User: The target is a MurNAc-LAA domain-containing protein from Halobacteroidaceae: MIIIDAGHGGEDPGASGQFSNEKDVALQISRMLYTLLKEDGHNTRLTREDDSYPKWEDRVRSTAEDLFISIHCNASNNPRAAGIETFCYTSSEEGKELAELVQANLIKGTGRVDRGVKENENLYVLKNTKCPAVLAEIGFISNIEEEVLLNCVEYQVEVSLAIVKAVDEFVRSRKSNN

The starting design is a 77-residue minibinder: NIYSKFTDEDIRELTEKLSTLNRRAIIAFFVHFKTGDKKNQEKAAEYLPKLIGKFPPKQRKSVLEKLPKLAKRKAAQ

Predicted starting complex, target first:
């Protein structure tokens, strides 16, 4: 099963930009991903389908056969901080492989600054999932130029296509190694 | 917006002759209109001609033949 996690939700807006909230951008892109993956015949789950805040245990509910992709927007005290980065859990080999595919396809598809793949042991959804898991920071909502892009349907489509392509490549590489 | 009335079957008909990449782009675009952000729908609708314009000629022609017919059908509902 492919699990798509729209970060935050409900009373947790995530990071806020000048005119938008991370939770809404994350949901729009996650809905695109869900629809595309279902049309391709994947068994797919959204952790939320609306402006709700799922319980943490429901958000991370997974088995070893799953893939987990969390969609977030970045924020910084430096308003010029920009670009895309993808996190995986520290020492997760398959998580790192998935993150590398996601990051590479996002950069190729969007042309944004490449902040690279990063390992993190403190992100709850990566620590507490039982499958290959990544968290994509698809732009800085604290940067007004990137906030405009994040809320643009063209950018959201480009992000969603890039991540679907990364999923295709990851699934294909697993079958080839079998 | 008329695009919000498109069903999954309408979108499959619209994309029947497209490559995987271009079909995915159309599907993702239409998700926007199904999720109810009405404030931005008119501006988002301007993206569709730009997207179709990037398609190879045969694919572009297929979409341009089908899209007005589907839109007219939905406008009559």
């Amino acid at each position: 099963m492919i699990i798509i996690d729209a970060g935050h939700g409900g009373e947790d807006p995530g990071a806020s930009g000048q005119f938008s909230n991370e939770k809404d951008v994350a949901l729009q892109i996650s809905r695109m991903l869900y629809t595309l993956l279902k049309e391709d015949g994947h068994n797919t789950r959204l952790t939320r389908e609306d402006d709700s805040y799922p319980k943490w245990e429901d958000r991370v509910r997974s088995t070893a056969e799953d893939l987990f992709i969390s969609i977030h927007c970045n924020a910084s005290n430096n308003p010029r901080a920009a670009g895309i980065e993808t996190f995986c859990y520290t020492s997760s080999e398959e998580g790192k492989e998935l993150a590398e595919l996601v990051q590479a396809n996002l950069i190729k598809g969007t042309g944004r600054v490449d902040r690279g793949v990063k390992e993190n042991e403190n992100l709850y959804v990566l620590k507490n999932t039982k499958c290959p898991a990544v968290l994509a920071e698809i732009g800085f909502i604290s940067n007004i130029e990137e906030e405009v892009l994040l809320n643009c349907v063209e950018y959201q489509v480009e992000v969603s296509l890039a991540i679907v392509k990364a999923v295709d490549e990851f699934v294909r590489s697993r079958k080839s190694n079998n | 917006n008329i695009y919000s009335k498109f069903t999954d079957e309408d979108i499959r008909e619209l994309t029947e002759k497209l490559s995987t990449l271009n079909r995915r782009a159309i599907i993702a675009f239409f998700v926007h209109f199904k999720t109810g952000d009405k404030k931005n729908q008119e501006k988002a609708a301007e993206y569709l001609p730009k997207l179709i314009g990037k398609f190879p000629p045969k694919q572009r022609k297929s979409v341009l033949e089908k899209l007005p017919k589907l839109a007219k059908r939905k406008a009559a509902q």

Where do they meet?

Model: The binder's second helix lies across a helical face of the target, where the hydrophobic Met32, Leu36, Val153, Val157, Leu161 and Val164 sit beside the acidic Glu39, Asp40, Glu154 and Asp168. All structures and binding effects here are computed, so they are plausible estimates rather than measurements.

User: The binder's Ala28, in helix 2, rests against the target's Met32, Leu36 and Val157. Does A28R compromise recognition of the target?

Model: Yes, predicted recognition is severely compromised, and no reliable binding pose emerges. A long, charged arginine probably cannot fit the hydrophobic space that holds alanine's methyl group.

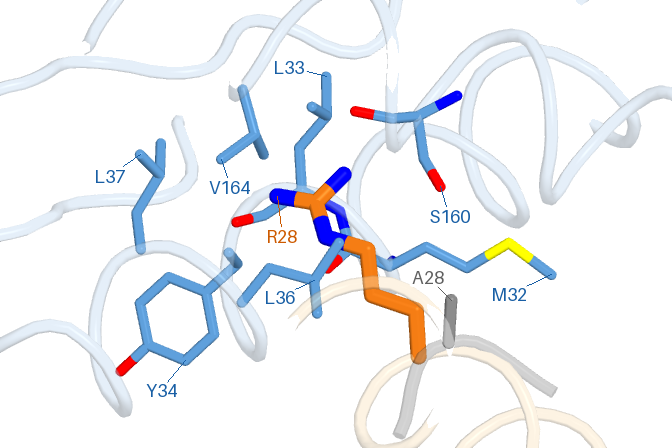
A28R overlaid on the earlier pose, with the old side chain gray, the new one orange and target residues, including Met32 and Leu36, blue. Each close-up shows one of several predicted models, with close polar atoms joined by dashes; a bond that most other predictions lack is treated as absent in the text.

User: Val31, also in helix 2, touches the target's Arg31, Met32 and Thr35. After V31L, does the binder attach better?

Model: No, it is predicted to attach far less well, and its placement becomes uncertain. Leucine is still hydrophobic, so its extra length or different branching is the likely problem.

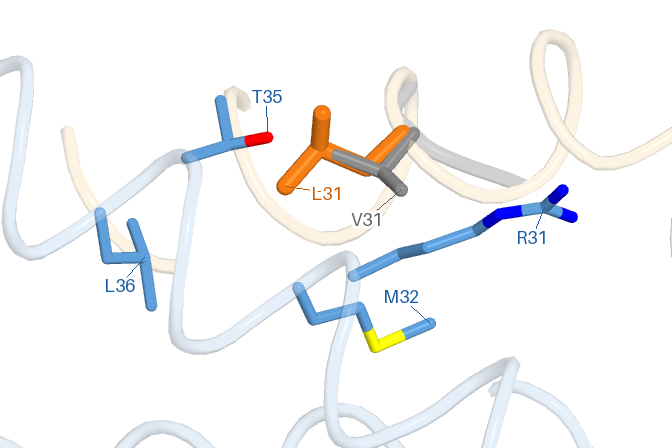
V31L on the earlier pose, beside the target's Arg31, Met32, Thr35 and Leu36.

User: Next along the binder, His32 contacts the target's Val153. Does H32K reduce affinity?

Model: Yes, it sharply reduces predicted affinity, leaving no dependable pose. Lysine may bring a charge too close to a nonpolar surface.

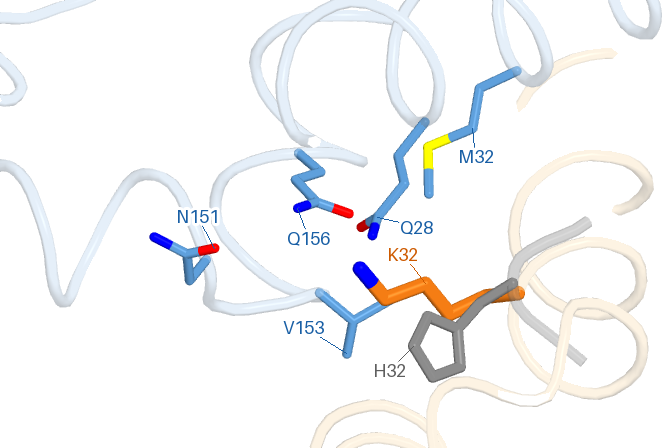
H32K on the earlier pose, near the target's Gln28, Met32 and Val153.

User: Does H32V, replacing the same histidine, compromise recognition?

Model: No, predicted recognition improves greatly, making this the best design so far. Valine keeps the contact with the target's Val153. The binder's Phe29 now meets the target's Val157, and the binder's Thr35 gains a backbone hydrogen bond with the target's Arg31, although the binder's Tyr47 leaves Val153. A compact, nonpolar side chain probably lets the helix settle more comfortably.

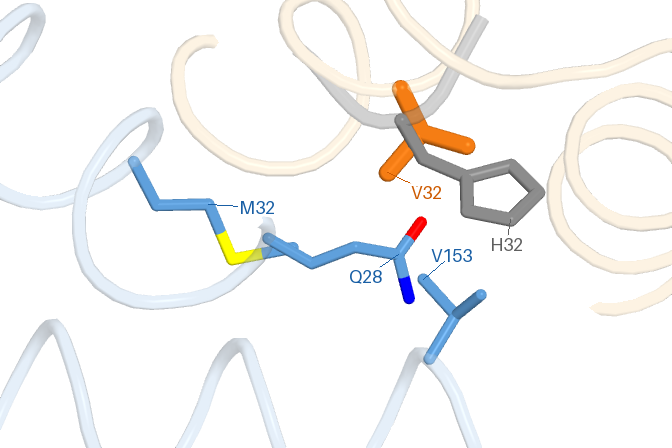
H32V with the target's Gln28, Met32 and Val153.

User: With H32V carried forward, Asn40 in binder helix 3 only grazes the target's Gln28 and Val153. Does the binder attach better after N40L?

Model: No, it is expected to attach about as before. Leucine makes fuller contact with both residues, but that seems to add little here, and the swap is not kept.

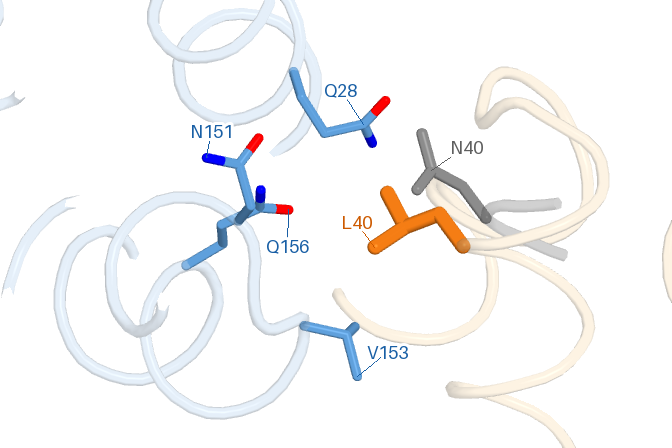
N40L with the target's Gln28, Asn151, Val153 and Gln156.

User: Arg24 in binder helix 2 lies along the target's Leu36, Leu161 and Val164 and forms salt bridges with its Asp40 and Asp168. Does R24M reduce affinity?

Model: Yes, it reduces the computed affinity. Methionine preserves the hydrophobic contacts and touches Asp40, but cannot form either salt bridge. This suggests that arginine's charged tip contributes beyond the packing of its stem.

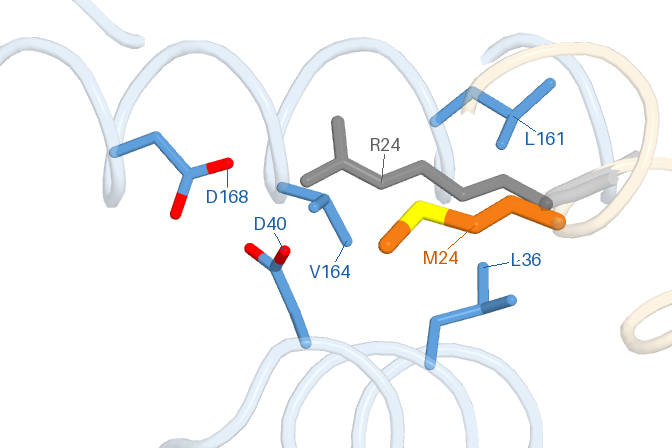
R24M among the target's Leu36, Asp40, Leu161, Val164 and Asp168.

User: Arg12 in binder helix 1 leans on the target's Glu39 and forms a salt bridge with it. Does R12L compromise recognition?

Model: Yes, recognition is predicted to suffer. Leucine finds no lasting contact with the target, and the lost charge pair is the likely cost.

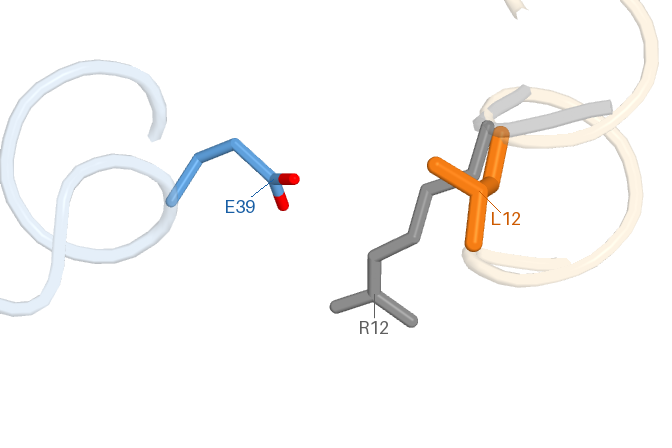
R12L with the target's Glu39.

User: Back at the binder's Val31, against the target's Arg31, Met32 and Thr35, does V31W make it attach better?

Model: No, modelled attachment is much poorer, with no trustworthy pose. Tryptophan's double ring presumably overfills a spot that does not accept even leucine.

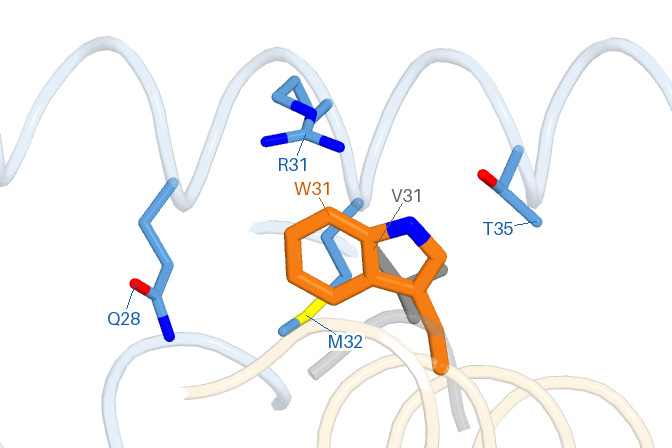
V31W with the target's Gln28, Arg31, Met32 and Thr35.

User: Does shrinking that same valine, with V31A, reduce affinity?

Model: Yes, predicted affinity falls steeply, and again the binder has no settled position. Alanine probably leaves too little side chain to pack, so the fit appears sensitive to size in both directions.

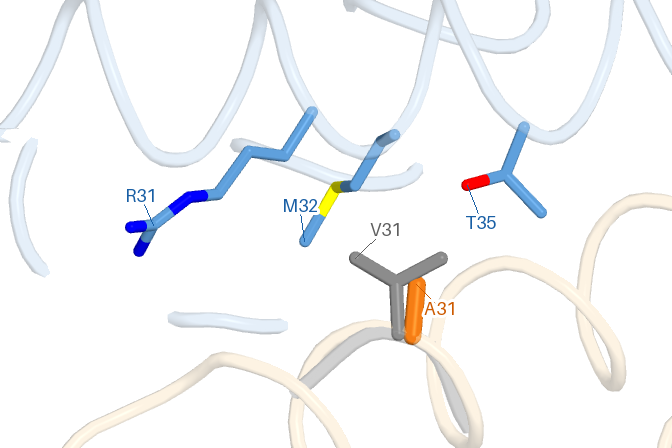
V31A on the earlier pose, beside the target's Arg31, Met32 and Thr35.

User: The binder's Asn40 still just brushes the target's Gln28 and Val153. Does N40T compromise recognition?

Model: No, predicted recognition is essentially unaffected, and asparagine stays. Threonine only skims Val153, and the backbone hydrogen bond between the binder's Thr35 and the target's Arg31 disappears. Neither that bond nor this side chain seems decisive.

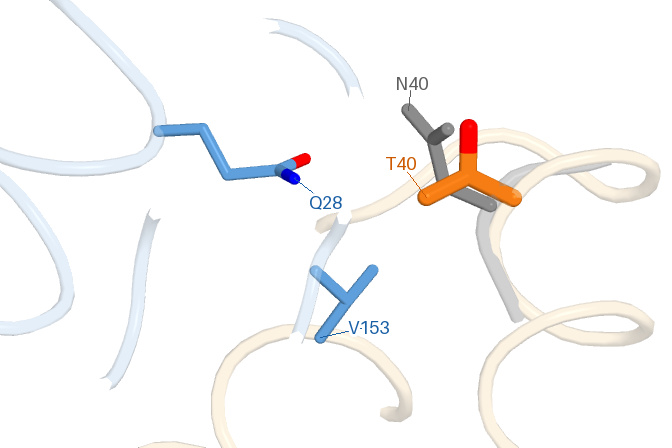
N40T with the target's Gln28 and Val153.

User: Phe29 in binder helix 2 presses on the target's Val153 and Val157. After F29S, does the binder attach better?

Model: Yes, it is predicted to attach better, and H32V/F29S becomes the best design so far. Serine hardly reaches Val157, but the binder's Tyr47 now covers both target valines, and its Lys43 hydrogen-bonds to the backbone of the target's Asn151. Removing the bulky ring may give helix 3 room to approach.

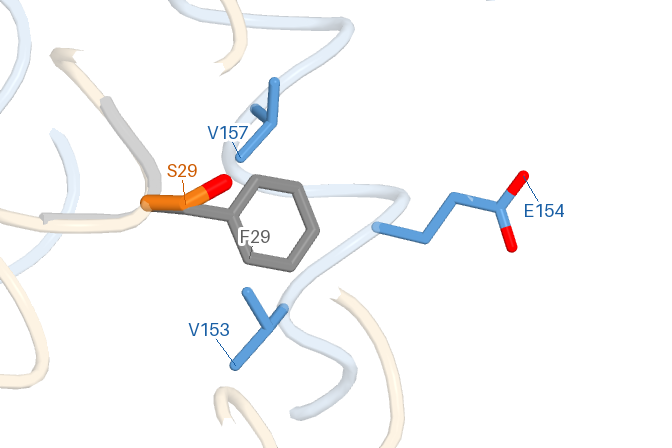
F29S with the target's Val153, Glu154 and Val157.

User: In that design, Ala44 of helix 3 sits against the target's Val153. Does A44R reduce affinity?

Model: Yes, it greatly reduces the expected affinity, and no convincing pose remains. As at binder position 28, arginine probably forces bulk and charge into a close hydrophobic contact.

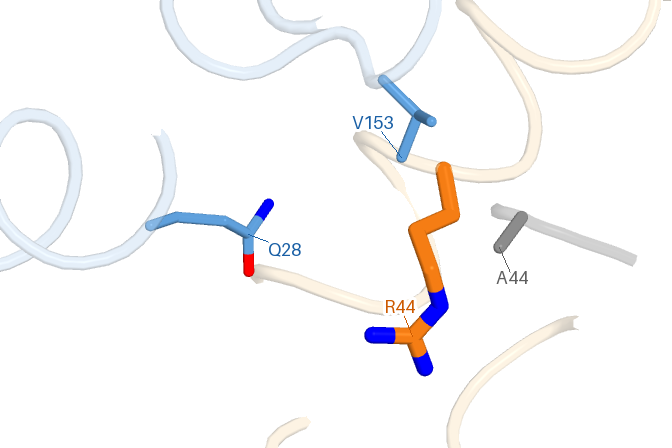
A44R on the earlier pose, near the target's Gln28 and Val153.

User: Leu21 in binder helix 2 makes only glancing contact with the target's Leu161. Does L21Y compromise recognition?

Model: No, predicted recognition improves by a large margin, so H32V/F29S/L21Y is the best design so far. Tyrosine lies against Leu161, and the binder's Val32 and Asn40 both gain contact with the target's Gln28. The benefit could come from the ring's packing or from replacing a poorly buried leucine with something more polar.

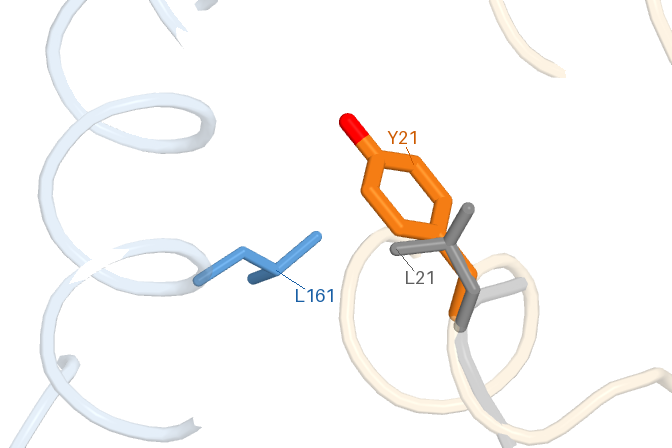
L21Y with the target's Leu161.

User: With that tyrosine now resting on the target's Leu161, does Y21Q make the binder attach better?

Model: No, modelled attachment is about as before, and tyrosine is retained. Glutamine scarcely meets Leu161, which suggests that the ring's packing is dispensable.

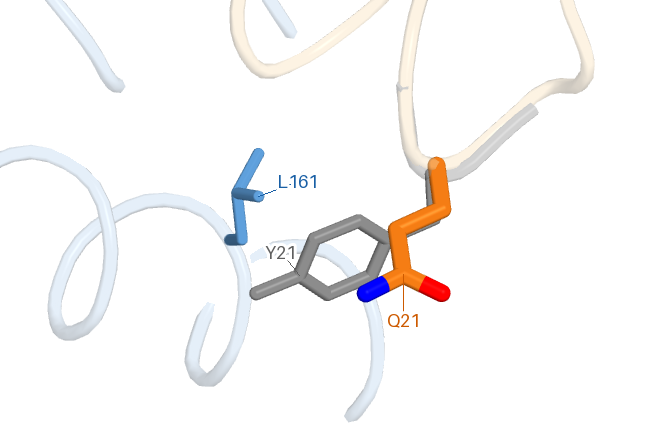
Y21Q with the target's Leu161.

User: The binder's Arg24 still spans the target's Leu36, Leu161 and Val164 and pairs with its Asp40 and Asp168. Does R24V reduce affinity?

Model: Yes, computed affinity drops drastically, and the binder cannot be placed reliably. Valine lacks both the charge and the reach that methionine partly preserves, so it probably sacrifices packing as well as salt bridges.

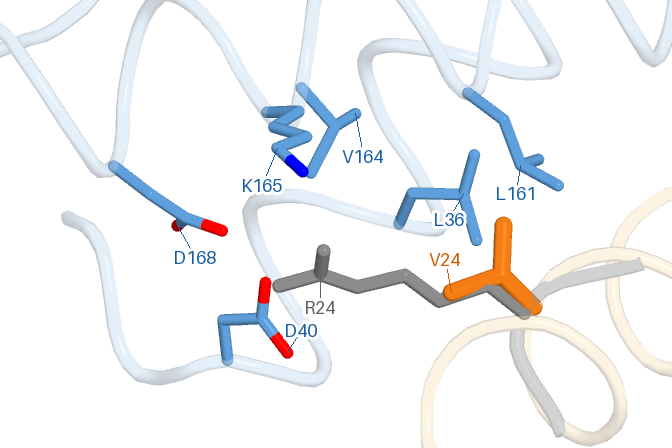
R24V on the earlier pose, among the target's Leu36, Asp40, Leu161, Val164 and Asp168.

User: Returning to the binder's Tyr21, against the target's Leu161, does Y21K compromise recognition?

Model: No, recognition is predicted to be much the same, and tyrosine again stays. Lysine only brushes Leu161. Since tyrosine, glutamine and lysine fare alike, their advantage over leucine may lie in greater polarity, though the contacts do not explain it.

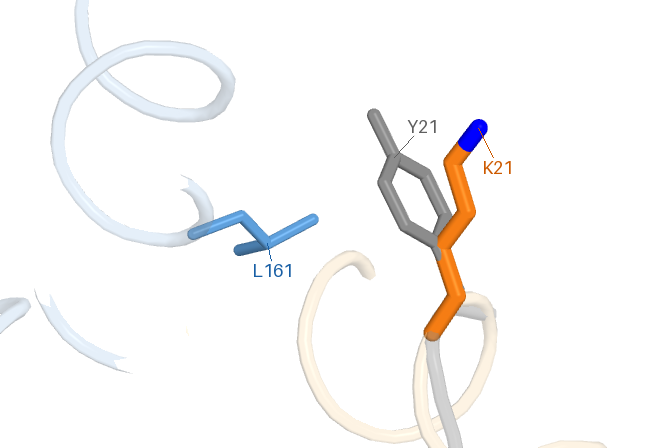
Y21K with the target's Leu161.

User: In the H32V/F29S/L21Y binder, Val31 still touches the target's Arg31, Met32 and Thr35. Does this design attach better after V31A?

Model: No, it is predicted to attach less well, though the loss is milder than before and a pose survives. Alanine keeps only the target's Thr35, and the binder's Val32 loses the target's Val153. The binder's Arg12 and Ala28 gain packing against the target's Glu39 and Leu36, respectively. The improved surroundings may cushion the gap that valine leaves.

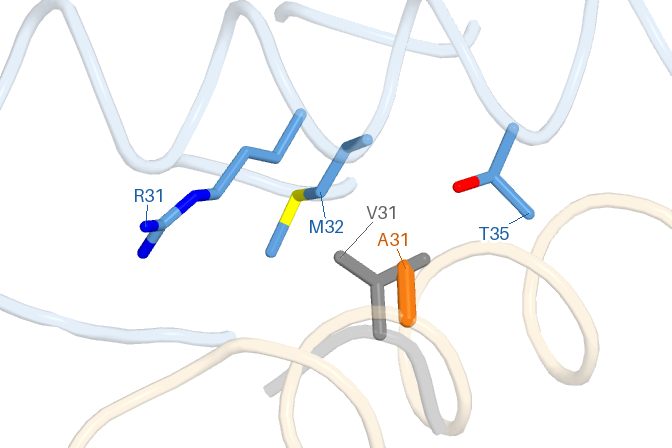
V31A with the target's Arg31, Met32 and Thr35.

User: Tyr47 in binder helix 3 covers the target's Val153, Glu154 and Val157. Does Y47D reduce affinity?

Model: Yes, it reduces predicted affinity severely. Aspartate holds no stable contact with the target. The binder's Arg24 also loses the target's Leu161, while the binder's Val32 and Asn40 lose the target's Gln28. A short, acidic side chain probably leaves the valines uncovered and may be repelled by Glu154.

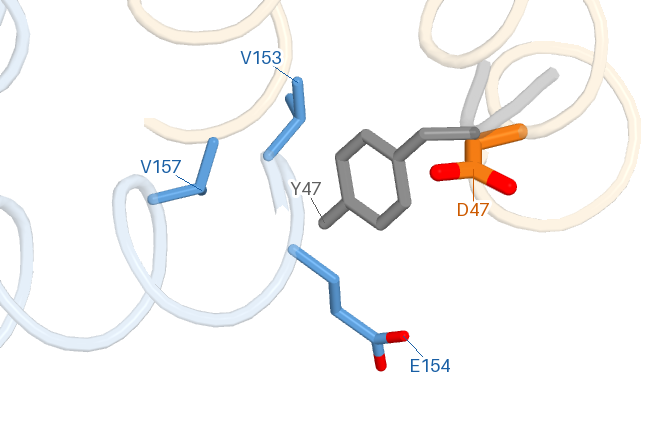
Y47D with the target's Val153, Glu154 and Val157.

User: Which variant is best overall?

Model: H32V/F29S/L21Y, which has a confidently modelled interface and is predicted to bind far better than the start: NIYSKFTDEDIRELTEKLSTYNRRAIIASFVVFKTGDKKNQEKAAEYLPKLIGKFPPKQRKSVLEKLPKLAKRKAAQ

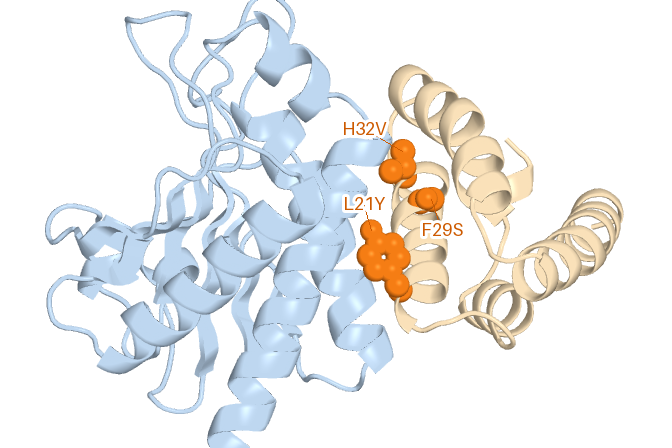
The whole final complex, with the target pale blue, the binder pale orange and the side chains changed by H32V/F29S/L21Y as orange spheres.

User: What does this target want from a binder?

Model: The predictions favor small, closely fitted nonpolar side chains against the target's Met32, Val153 and Val157. On the binder, that means alanine at 28 and 44 and valine at 31 and 32. Position 31 looks especially exacting, since leucine, tryptophan and alanine all fare worse. The binder's Tyr47 supplies a broad ring over the two target valines, and seems to do so better with serine than with phenylalanine at 29.

Beside this patch, the predictions favor positive charge facing the target's acids. The binder's Arg12 pairs with the target's Glu39, and the binder's Arg24 reaches across hydrophobic surface to the target's Asp40 and Asp168. There is more freedom at binder position 21, where tyrosine, glutamine and lysine all appear preferable to leucine, and at 40, where asparagine, leucine and threonine are comparable.

They argue against long, charged side chains at binder positions 28, 32 and 44, resizing Val31, giving up the arginine at 12 or 24, and putting an acid at 47 next to the target's Glu154.